A binder at this site on the flavin oxidoreductase from Brevibacterium had to cope with mixed chemistry: arginines and aspartates lay among small polar side chains and scattered aromatic rings. Covering such a surface means replacing the water around its polar groups with suitable partners. The designs below were never made or assayed, and their structures and binding effects are all computed predictions.

Target sequence: MSADPEDFKHAFRHHPAGVAVITAQSPDGPIGLTVSSLASVTLQPPMLHFSVSTARYSASRLLGAETFVVNTLGAEHAEIARAFARSDGPRFTPEQGFATLEGGDPYLPGAHAVLHCRFASQTPAGDSTVCVGEITDIITAEPGRALVYVDREFYALDAADRI

Starting nanobody sequence: QVQLQESGGGLVQAGGSLRLSCAASGRTLSNMDVAWFRQTPGKEREFVAAISATGGDTLYADSVKGRLTISRGNAKNTVSLQMNVLKPDDTAVYYCAAPEGLINSYFAYWGQGTQVTVSS

Here is the predicted structure of the unmutated complex.
Amino acid sequence: MSADPEDFKHAFRHHPAGVAVITAQSPDGPIGLTVSSLASVTLQPPMLHFSVSTARYSASRLLGAETFVVNTLGAEHAEIARAFARSDGPRFTPEQGFATLEGGDPYLPGAHAVLHCRFASQTPAGDSTVCVGEITDIITAEPGRALVYVDREFYALDAADRI
Amino acid sequence: QVQLQESGGGLVQAGGSLRLSCAASGRTLSNMDVAWFRQTPGKEREFVAAISATGGDTLYADSVKGRLTISRGNAKNTVSLQMNVLKPDDTAVYYCAAPEGLINSYFAYWGQGTQVTVSS
């Protein structure tokens, strides 16, 4: 006995989420994908989690990496968020401005936060994998407006909308 | 909204072949990742194969590597699963699936399934 799939889709389509791009280096080239499932887990040790659909190519490649970077995105990064959400989107073009950490992993300078991680766990959940990462290094930047994904659209939060 | 439909299932002797097909109602699959899953009664659904929107990147479960091939049709309107050297363990309902939107990573659209039965 399971919930109605249409009710599930309705519920999560209307749930606003933050946006990040997960990046990593592999012998076959750089890996990247956009997620909206990122959240903090615990401070000690510092951990985060996100989920990926295991059957998608970029996710499958990411799950094989030892280290990865979580790049939290602001409204100014909406085009990067779109590009890395599609398998046919442009990836790691010069215009996108990715740089390389020591050790080889790509990161996005100017992301609101750059969180370098190693996997603490990967747990199957249906056709997805729930990933926990331990954060080993953090770079922050002056944040622009927050980027929100809801109703299949990107929105920038404006200070005038503060309540 | 996307509706997916599988076809091509049936009964086949061990060692034989089948070709499954997946089509979307009212739109093409040309800009969507597509995956095949299978399920036997009383077991969890398992991943079989996937193909990226561009068609250049494929994934296969270890249990089917070398025997199954996922591909797109000429106009990228359909996705096919060529199944060779079939074994009784391949008996299952086969589903095609696709993701919903830009960021939503889970497979939100599923077909009704097509039965594949491999007799020994």
């Amino acid at each position: 006995m399971s919930a109605d799939p249409e009710d599930f889709k309705h519920a999560f389509r209307h749930h606003p989420a933050g946006v990040a791009v997960i990046t990593a280096q592999s012998p076959d080239g750089p890996i990247g994908l956009t997620v909206s499932s990122l959240a903090s887990v615990t401070l000690q040790p510092p951990m985060l989690h996100f989920s990926v659909s295991t059957a998608r190519y970029s996710a499958s490649r990411l799950l094989g990496a030892e280290t990865f970077v979580v790049n939290t995105l602001g409204a100014e990064h909406a085009e990067i968020a779109r590009a890395f959400a599609r398998s046919d989107g442009p990836r790691f073009t010069p215009e996108q401005g990715f740089a390389t950490l020591e050790g080889g992993d790509p990161y996005l300078p100017g992301a609101h936060a750059v969180l370098h991680c190693r996997f603490a766990s990967q747990t199957p959940a249906g056709d997805s994998t729930v990933c926990v990462g331990e954060i080993t290094d953090i770079i922050t930047a002056e944040p622009g407006r927050a980027l929100v994904y809801v109703d299949r659209e990107f929105y920038a939060l404006d200070a005038a909308d503060r309540i | 909204q996307v509706q997916l439909q599988e076809s091509g299932g049936g009964l086949v002797q061990a060692g034989g072949s089948l070709r499954l097909s997946c089509a979307a109602s009212g739109r093409t699959l040309s800009n969507m990742d597509v995956a095949w899953f299978r399920q036997t009664p009383g077991k969890e659904r398992e991943f079989v194969a996937a193909i990226s929107a561009t068609g250049g990147d494929t994934l296969y479960a270890d249990s089917v590597k070398g025997r199954l091939t996922i591909s797109r049709g000429n106009a990228k309107n359909t996705v096919s699963l060529q199944m060779n050297v079939l074994k009784p363990d391949d008996t299952a309902v086969y589903y095609c699936a696709a993701p919903e939107g830009l960021i939503n990573s889970y497979f939100a659209y599923w077909g009704q399934g097509t039965q594949v039965t491999v007799s020994s």

Residues are numbered sequentially along each chain, not by an antibody scheme. In the starting model, the binder's CDR3 set I103 into a pocket in the target, CDR2 lay against target A55, Y57 and S60, and D33 in CDR1 formed a salt bridge with target R56. Each variant was made from the best design so far and compared with it.

The first variant combined A50S and L59F in CDR2 with S105H in CDR3. A50 had grazed target A55, L59 had rested against target A55, Y57 and S60, and S105 had a backbone hydrogen bond to target S53. Predicted affinity decreased. S50 bonded to the backbone of target A55, but F59 lost contact with that residue, and H105 exchanged the hydrogen bond for packing against target S51 and V52. The larger side chains may have fitted less well, though no single mutation could be blamed.

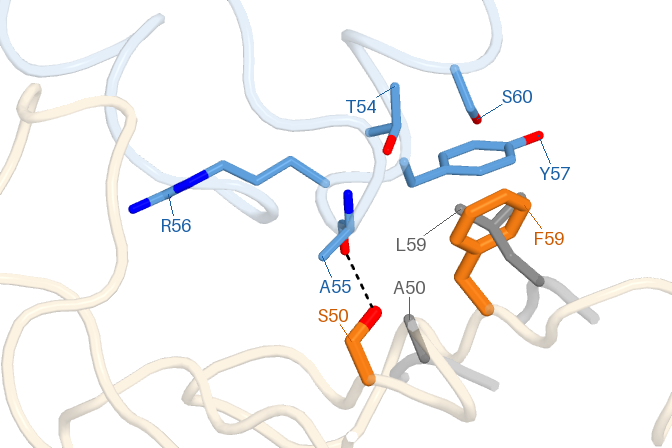
L59F and A50S beside target A55, Y57 and S60, with old side chains in gray, new ones in orange and target residues in blue. Only one of the repeated predictions is pictured each time, with dashes for its possible hydrogen bonds; the description keeps to bonds found in a majority of the models.

S105P alone replaced the CDR3 serine whose backbone bonded to target S53. The mutation was predicted to be deleterious. P105 made a backbone hydrogen bond to target S128 instead, I103 traded target V19 for A85, and L59 lost target Y57. Proline restricts the backbone and has no amide hydrogen to donate, which may have been costly in this arrangement of the loop.

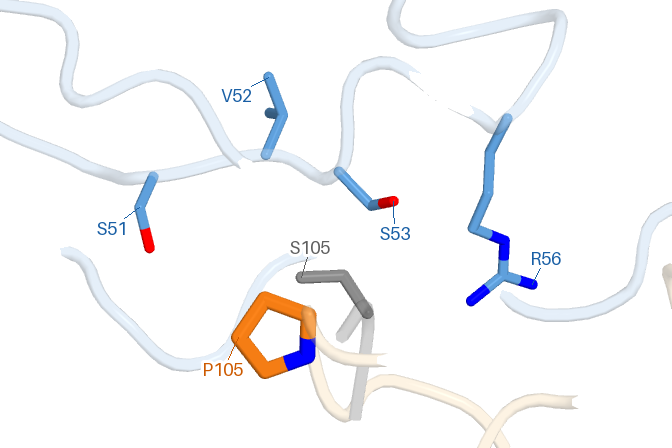
S105P near target S51, V52 and S53.

Next came N31E and D33T in CDR1, with T54V in CDR2. N31 had no consistent partner, D33 had paired with target R56 and hydrogen-bonded to target S87, and T54 had touched target D88. Predicted affinity was much lower. E31 only brushed target R86, T33 barely reached target A55 and R56, and V54 made no lasting contact. Losing the salt bridge was a plausible cause, although it was not tested separately.

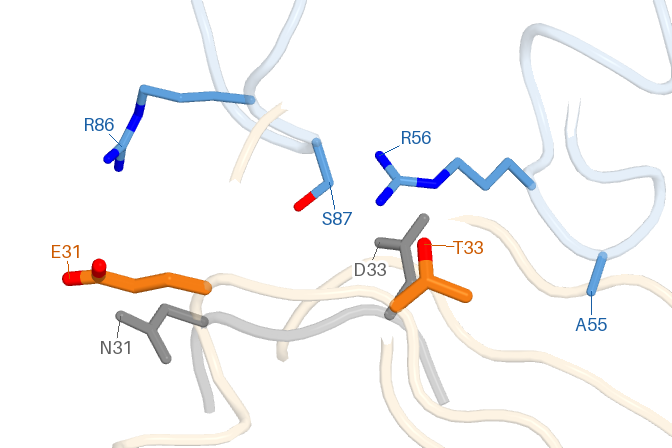
D33T and N31E with target R56, R86 and S87.

I103F, Y106L and F107Y all fell in CDR3. I103 had occupied the pocket formed by target V19, T34, V35, S36, Y149 and F154, while Y106 had met target F8 and F107 had covered target A55 and R56. The combination was predicted to be strongly deleterious. The binder could not be placed reliably, so there were no new contacts to interpret. A phenyl ring may have been too bulky for the pocket.

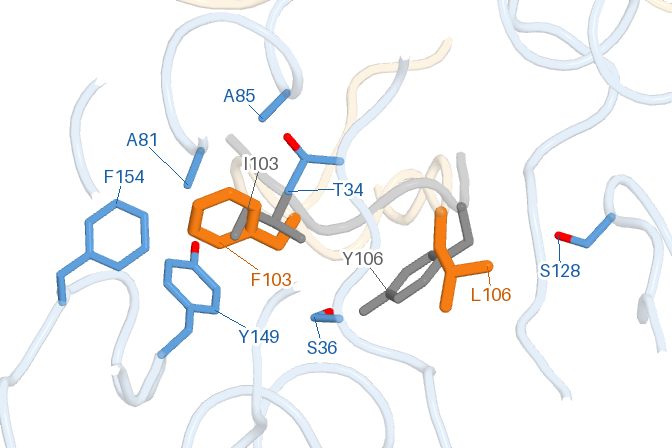
I103F and Y106L with target T34, S36, Y149 and F154.

In CDR2, S52W replaced a serine that skimmed target S87, and L59T replaced the leucine lying on target A55, Y57 and S60. Predicted affinity decreased sharply. No dependable binding geometry emerged, leaving crowding by tryptophan and lost leucine packing as conjectures.

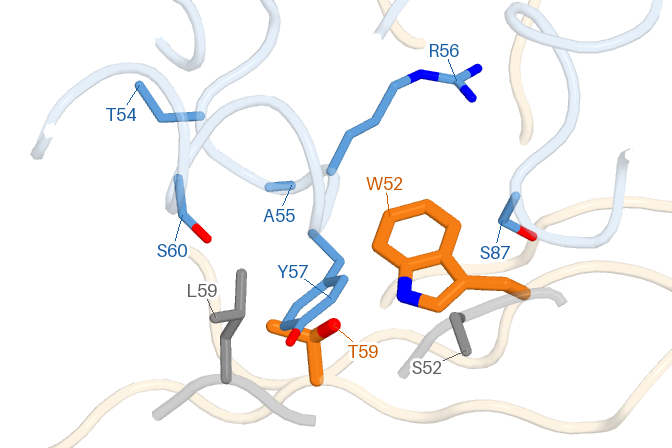
L59T and S52W near target A55, Y57, S60 and S87.

D33W and L59D changed both the CDR1 partner of target R56 and the CDR2 leucine beside target Y57. This variant had far lower predicted affinity. Its placement was uncertain, but removing an acid next to an arginine and putting a charge at a packing position could each have been costly.

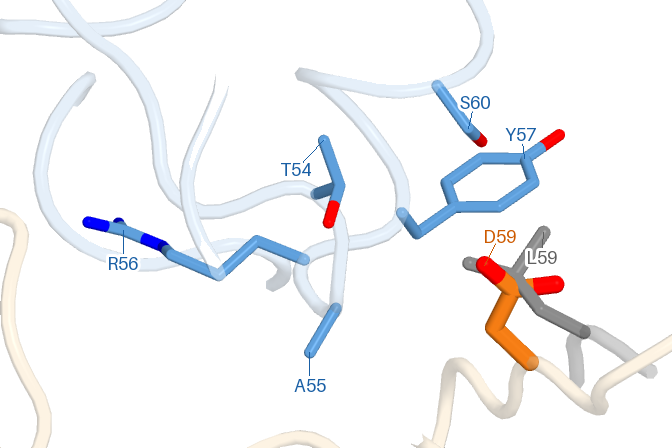
L59D beside target A55, Y57 and S60.

Another variant joined D33E to the CDR3 mutations E100R and Y109K. D33 and E100 had formed salt bridges with target R56 and R13, respectively, and Y109 had lightly touched target K9. Together the mutations were predicted to be highly deleterious. No trustworthy contacts were available to explain this. The added positive charges may have been repelled by the target's basic residues, so the result did not show whether glutamate alone could serve at position 33.

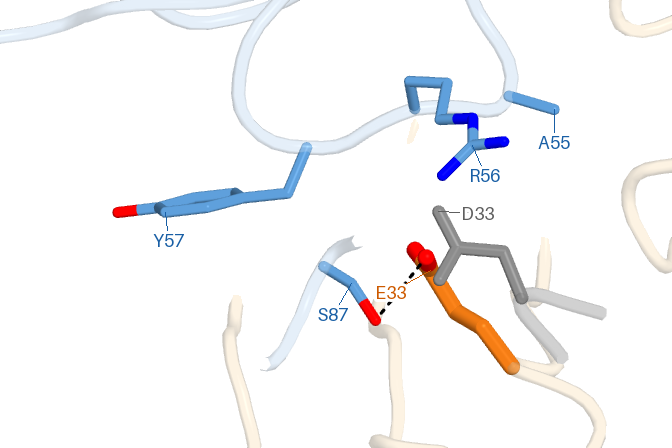
D33E near target R56 and S87.

L59F was then combined with E100Q and I103M, altering the CDR2 contact around target Y57, the CDR3 salt bridge to target R13 and the residue in the pocket. A large decrease in predicted affinity followed. The modelled complex was too uncertain to show why, though flexible methionine may have filled the pocket less well than branched isoleucine.

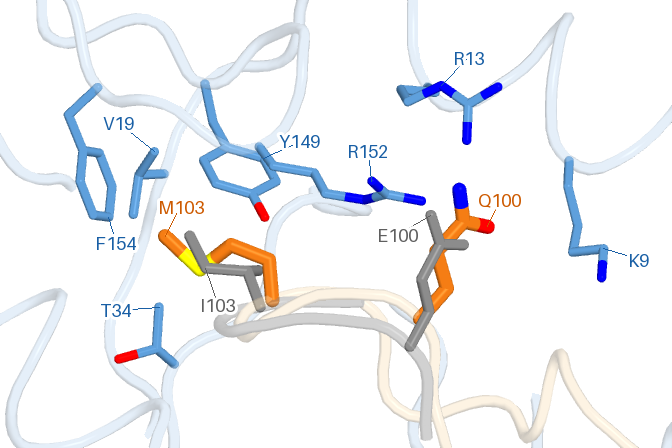
I103M and E100Q with target R13, V19, T34, Y149 and F154.

P99D and G101L changed a CDR3 proline that lay against target R56 and a glycine that just reached target R152. Predicted affinity increased, and this became the best design so far. D99 formed salt bridges with target R56 and R152, and L101 made a backbone hydrogen bond to target R56. Neighbouring L102 gained packing and a backbone-to-backbone bond with target A85, although E100 lost its salt bridge to target R13. An acid between arginines probably helped, but the loop also resettled, and neither mutation was tested alone.

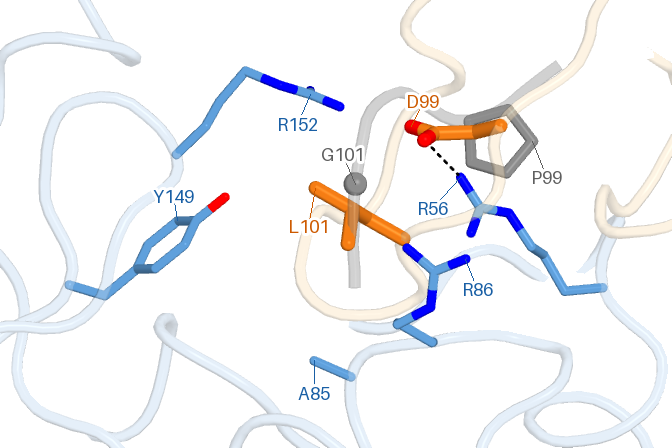
G101L and P99D near target R56, A85 and R152, with the old binder laid onto the new pose.

On that background came D33K, L101R and A108G. D33 had contacted target R56 and S87, while L101 and A108 in CDR3 had backbone hydrogen bonds to target R56 and K9, respectively. Predicted affinity was far lower. No reliable complex was obtained, but repulsion was a reasonable suspicion, since both new positive charges were introduced near target R56.

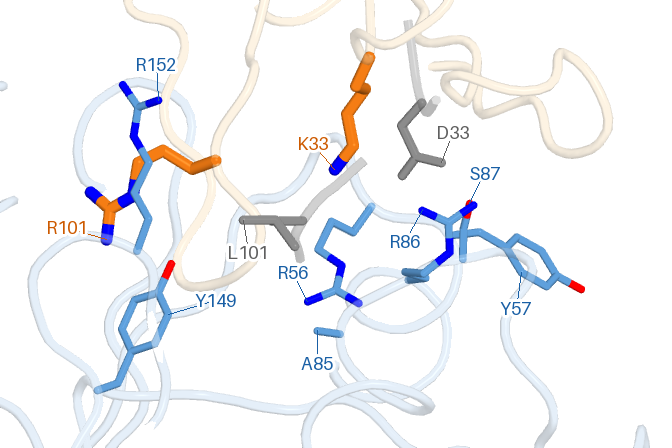
D33K and L101R among target R56, R86, S87 and R152.

L102E replaced a CDR3 leucine that touched target R56, A85, R86 and S87 and bonded to the A85 backbone. This single mutation was predicted to be beneficial and was carried forward with D99 and L101. E102 kept the backbone bond and the packing against target R56, and added a salt bridge to target R91. Glutamate probably suited the position because its methylene groups could still pack while its carboxylate reached another arginine.

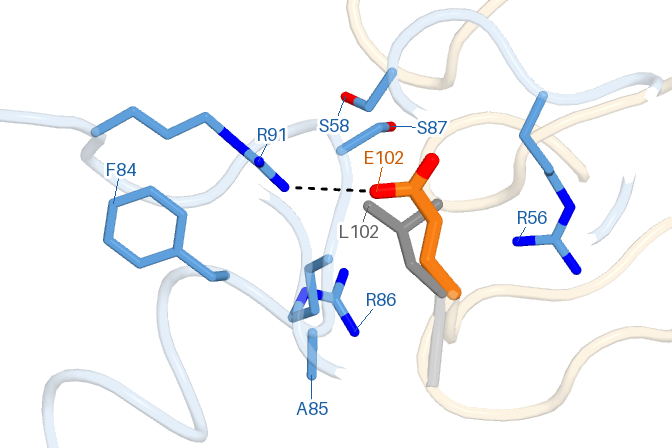
L102E with target R56, A85 and R91.

D57N in CDR2 was tried with L101Y and S105P in CDR3. D57 had rested on target Y57, and L101 had its backbone bond to target R56. By now S105 lay against target S51 and V52, with a backbone bond to target S128. Predicted affinity was higher, and all three mutations were kept. Each new residue preserved those contacts, and Y101 added packing against target R86, while I103 lost target F154. The added packing may have contributed, but its effect was not isolated. Proline, predicted to be deleterious earlier, was perhaps accommodated because the serine had already switched to bonding with target S128.

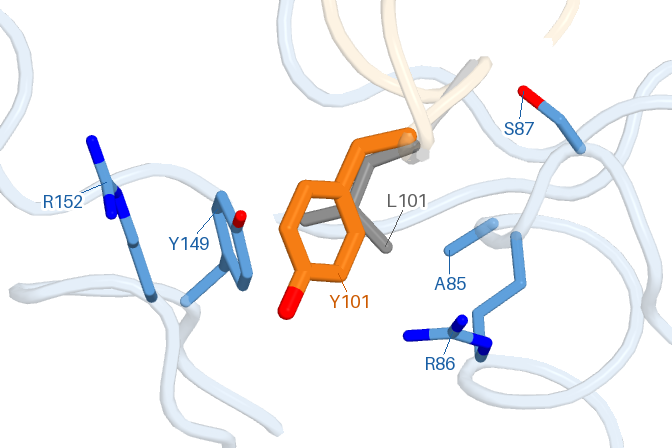
L101Y beside target A85, R86 and S87.

E102Q and Y106M altered the CDR3 glutamate paired with target R91 and the tyrosine that touched target F8 and had a backbone bond to target R56. The pair was predicted to be deleterious. Q102 retained the backbone bond to target A85 but lost the salt bridge, and M106 lay against target F8 and K9 without the bond to R56. This was consistent with a useful charge at position 102, although the methionine could also have been responsible.

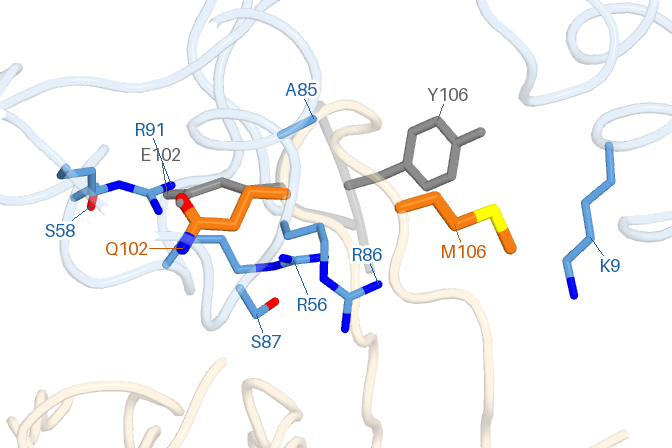
E102Q and Y106M with target K9, R56, A85 and R91.

Y101M exchanged the CDR3 tyrosine that leaned on target R86 and bonded through its backbone to target R56. The mutation was predicted to be neutral, and tyrosine stayed. M101 kept both interactions and also touched target A85, suggesting that an aromatic ring was not required there.

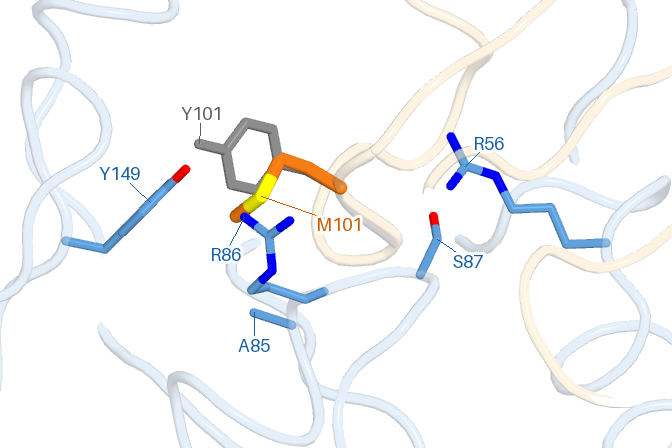
Y101M near target R56, A85 and R86.

Y101G and P105S restored two starting CDR3 residues, removing the tyrosine against target R86 and the proline against target S51 and V52. Predicted affinity decreased. S105 kept the proline's contacts, whereas G101 kept the backbone bond to target R56 but lost the packing on R86. Some CDR1 and CDR2 contacts with target S87 and D88 also disappeared. Reduced packing or a more flexible loop could have explained the result.

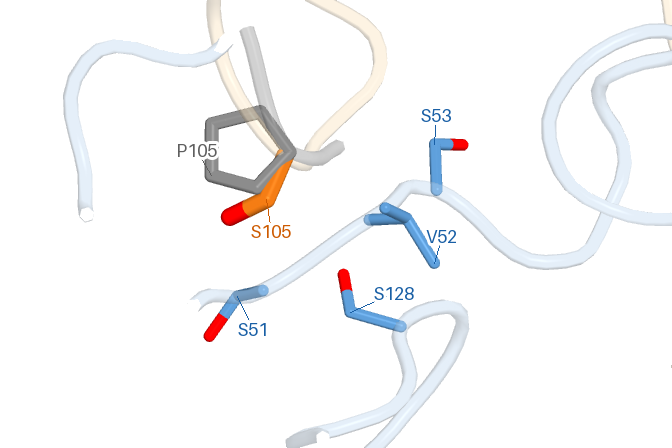
P105S beside target S51, V52 and S128.

The best design overall carried D57N, P99D, G101Y, L102E and S105P. Its predicted affinity was much higher than that of the starting nanobody, and its interface was modelled with confidence.

Final sequence: QVQLQESGGGLVQAGGSLRLSCAASGRTLSNMDVAWFRQTPGKEREFVAAISATGGNTLYADSVKGRLTISRGNAKNTVSLQMNVLKPDDTAVYYCAADEYEINPYFAYWGQGTQVTVSS

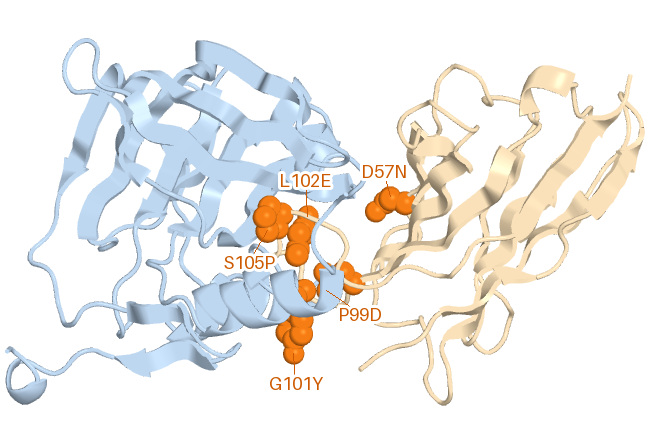
The whole final complex, with the target in pale blue, the binder in pale orange and the side chains that differ from the start as orange spheres.

For this target, the predictions favored acids placed against arginines: binder D33 and D99 at target R56, and binder E102 at target R91, the last having the most direct support. They also favored a CDR3 held by backbone hydrogen bonds to target R56, A85, S87 and S128. At binder position 101, tyrosine and methionine packed against target R86 and served about equally, while the value of proline at 105 appeared to depend on the surrounding loop.

Nonpolar contact came from binder I103 in the pocket beside target T34 and Y149, L59 on target Y57, Y106 on target F8, and F107 on target A55 and R56. Every variant that changed these binder residues or D33 had lower predicted affinity, though always with other mutations present. The predictions therefore favored keeping those side chains, and avoiding added positive charge or extra bulk at the pocket.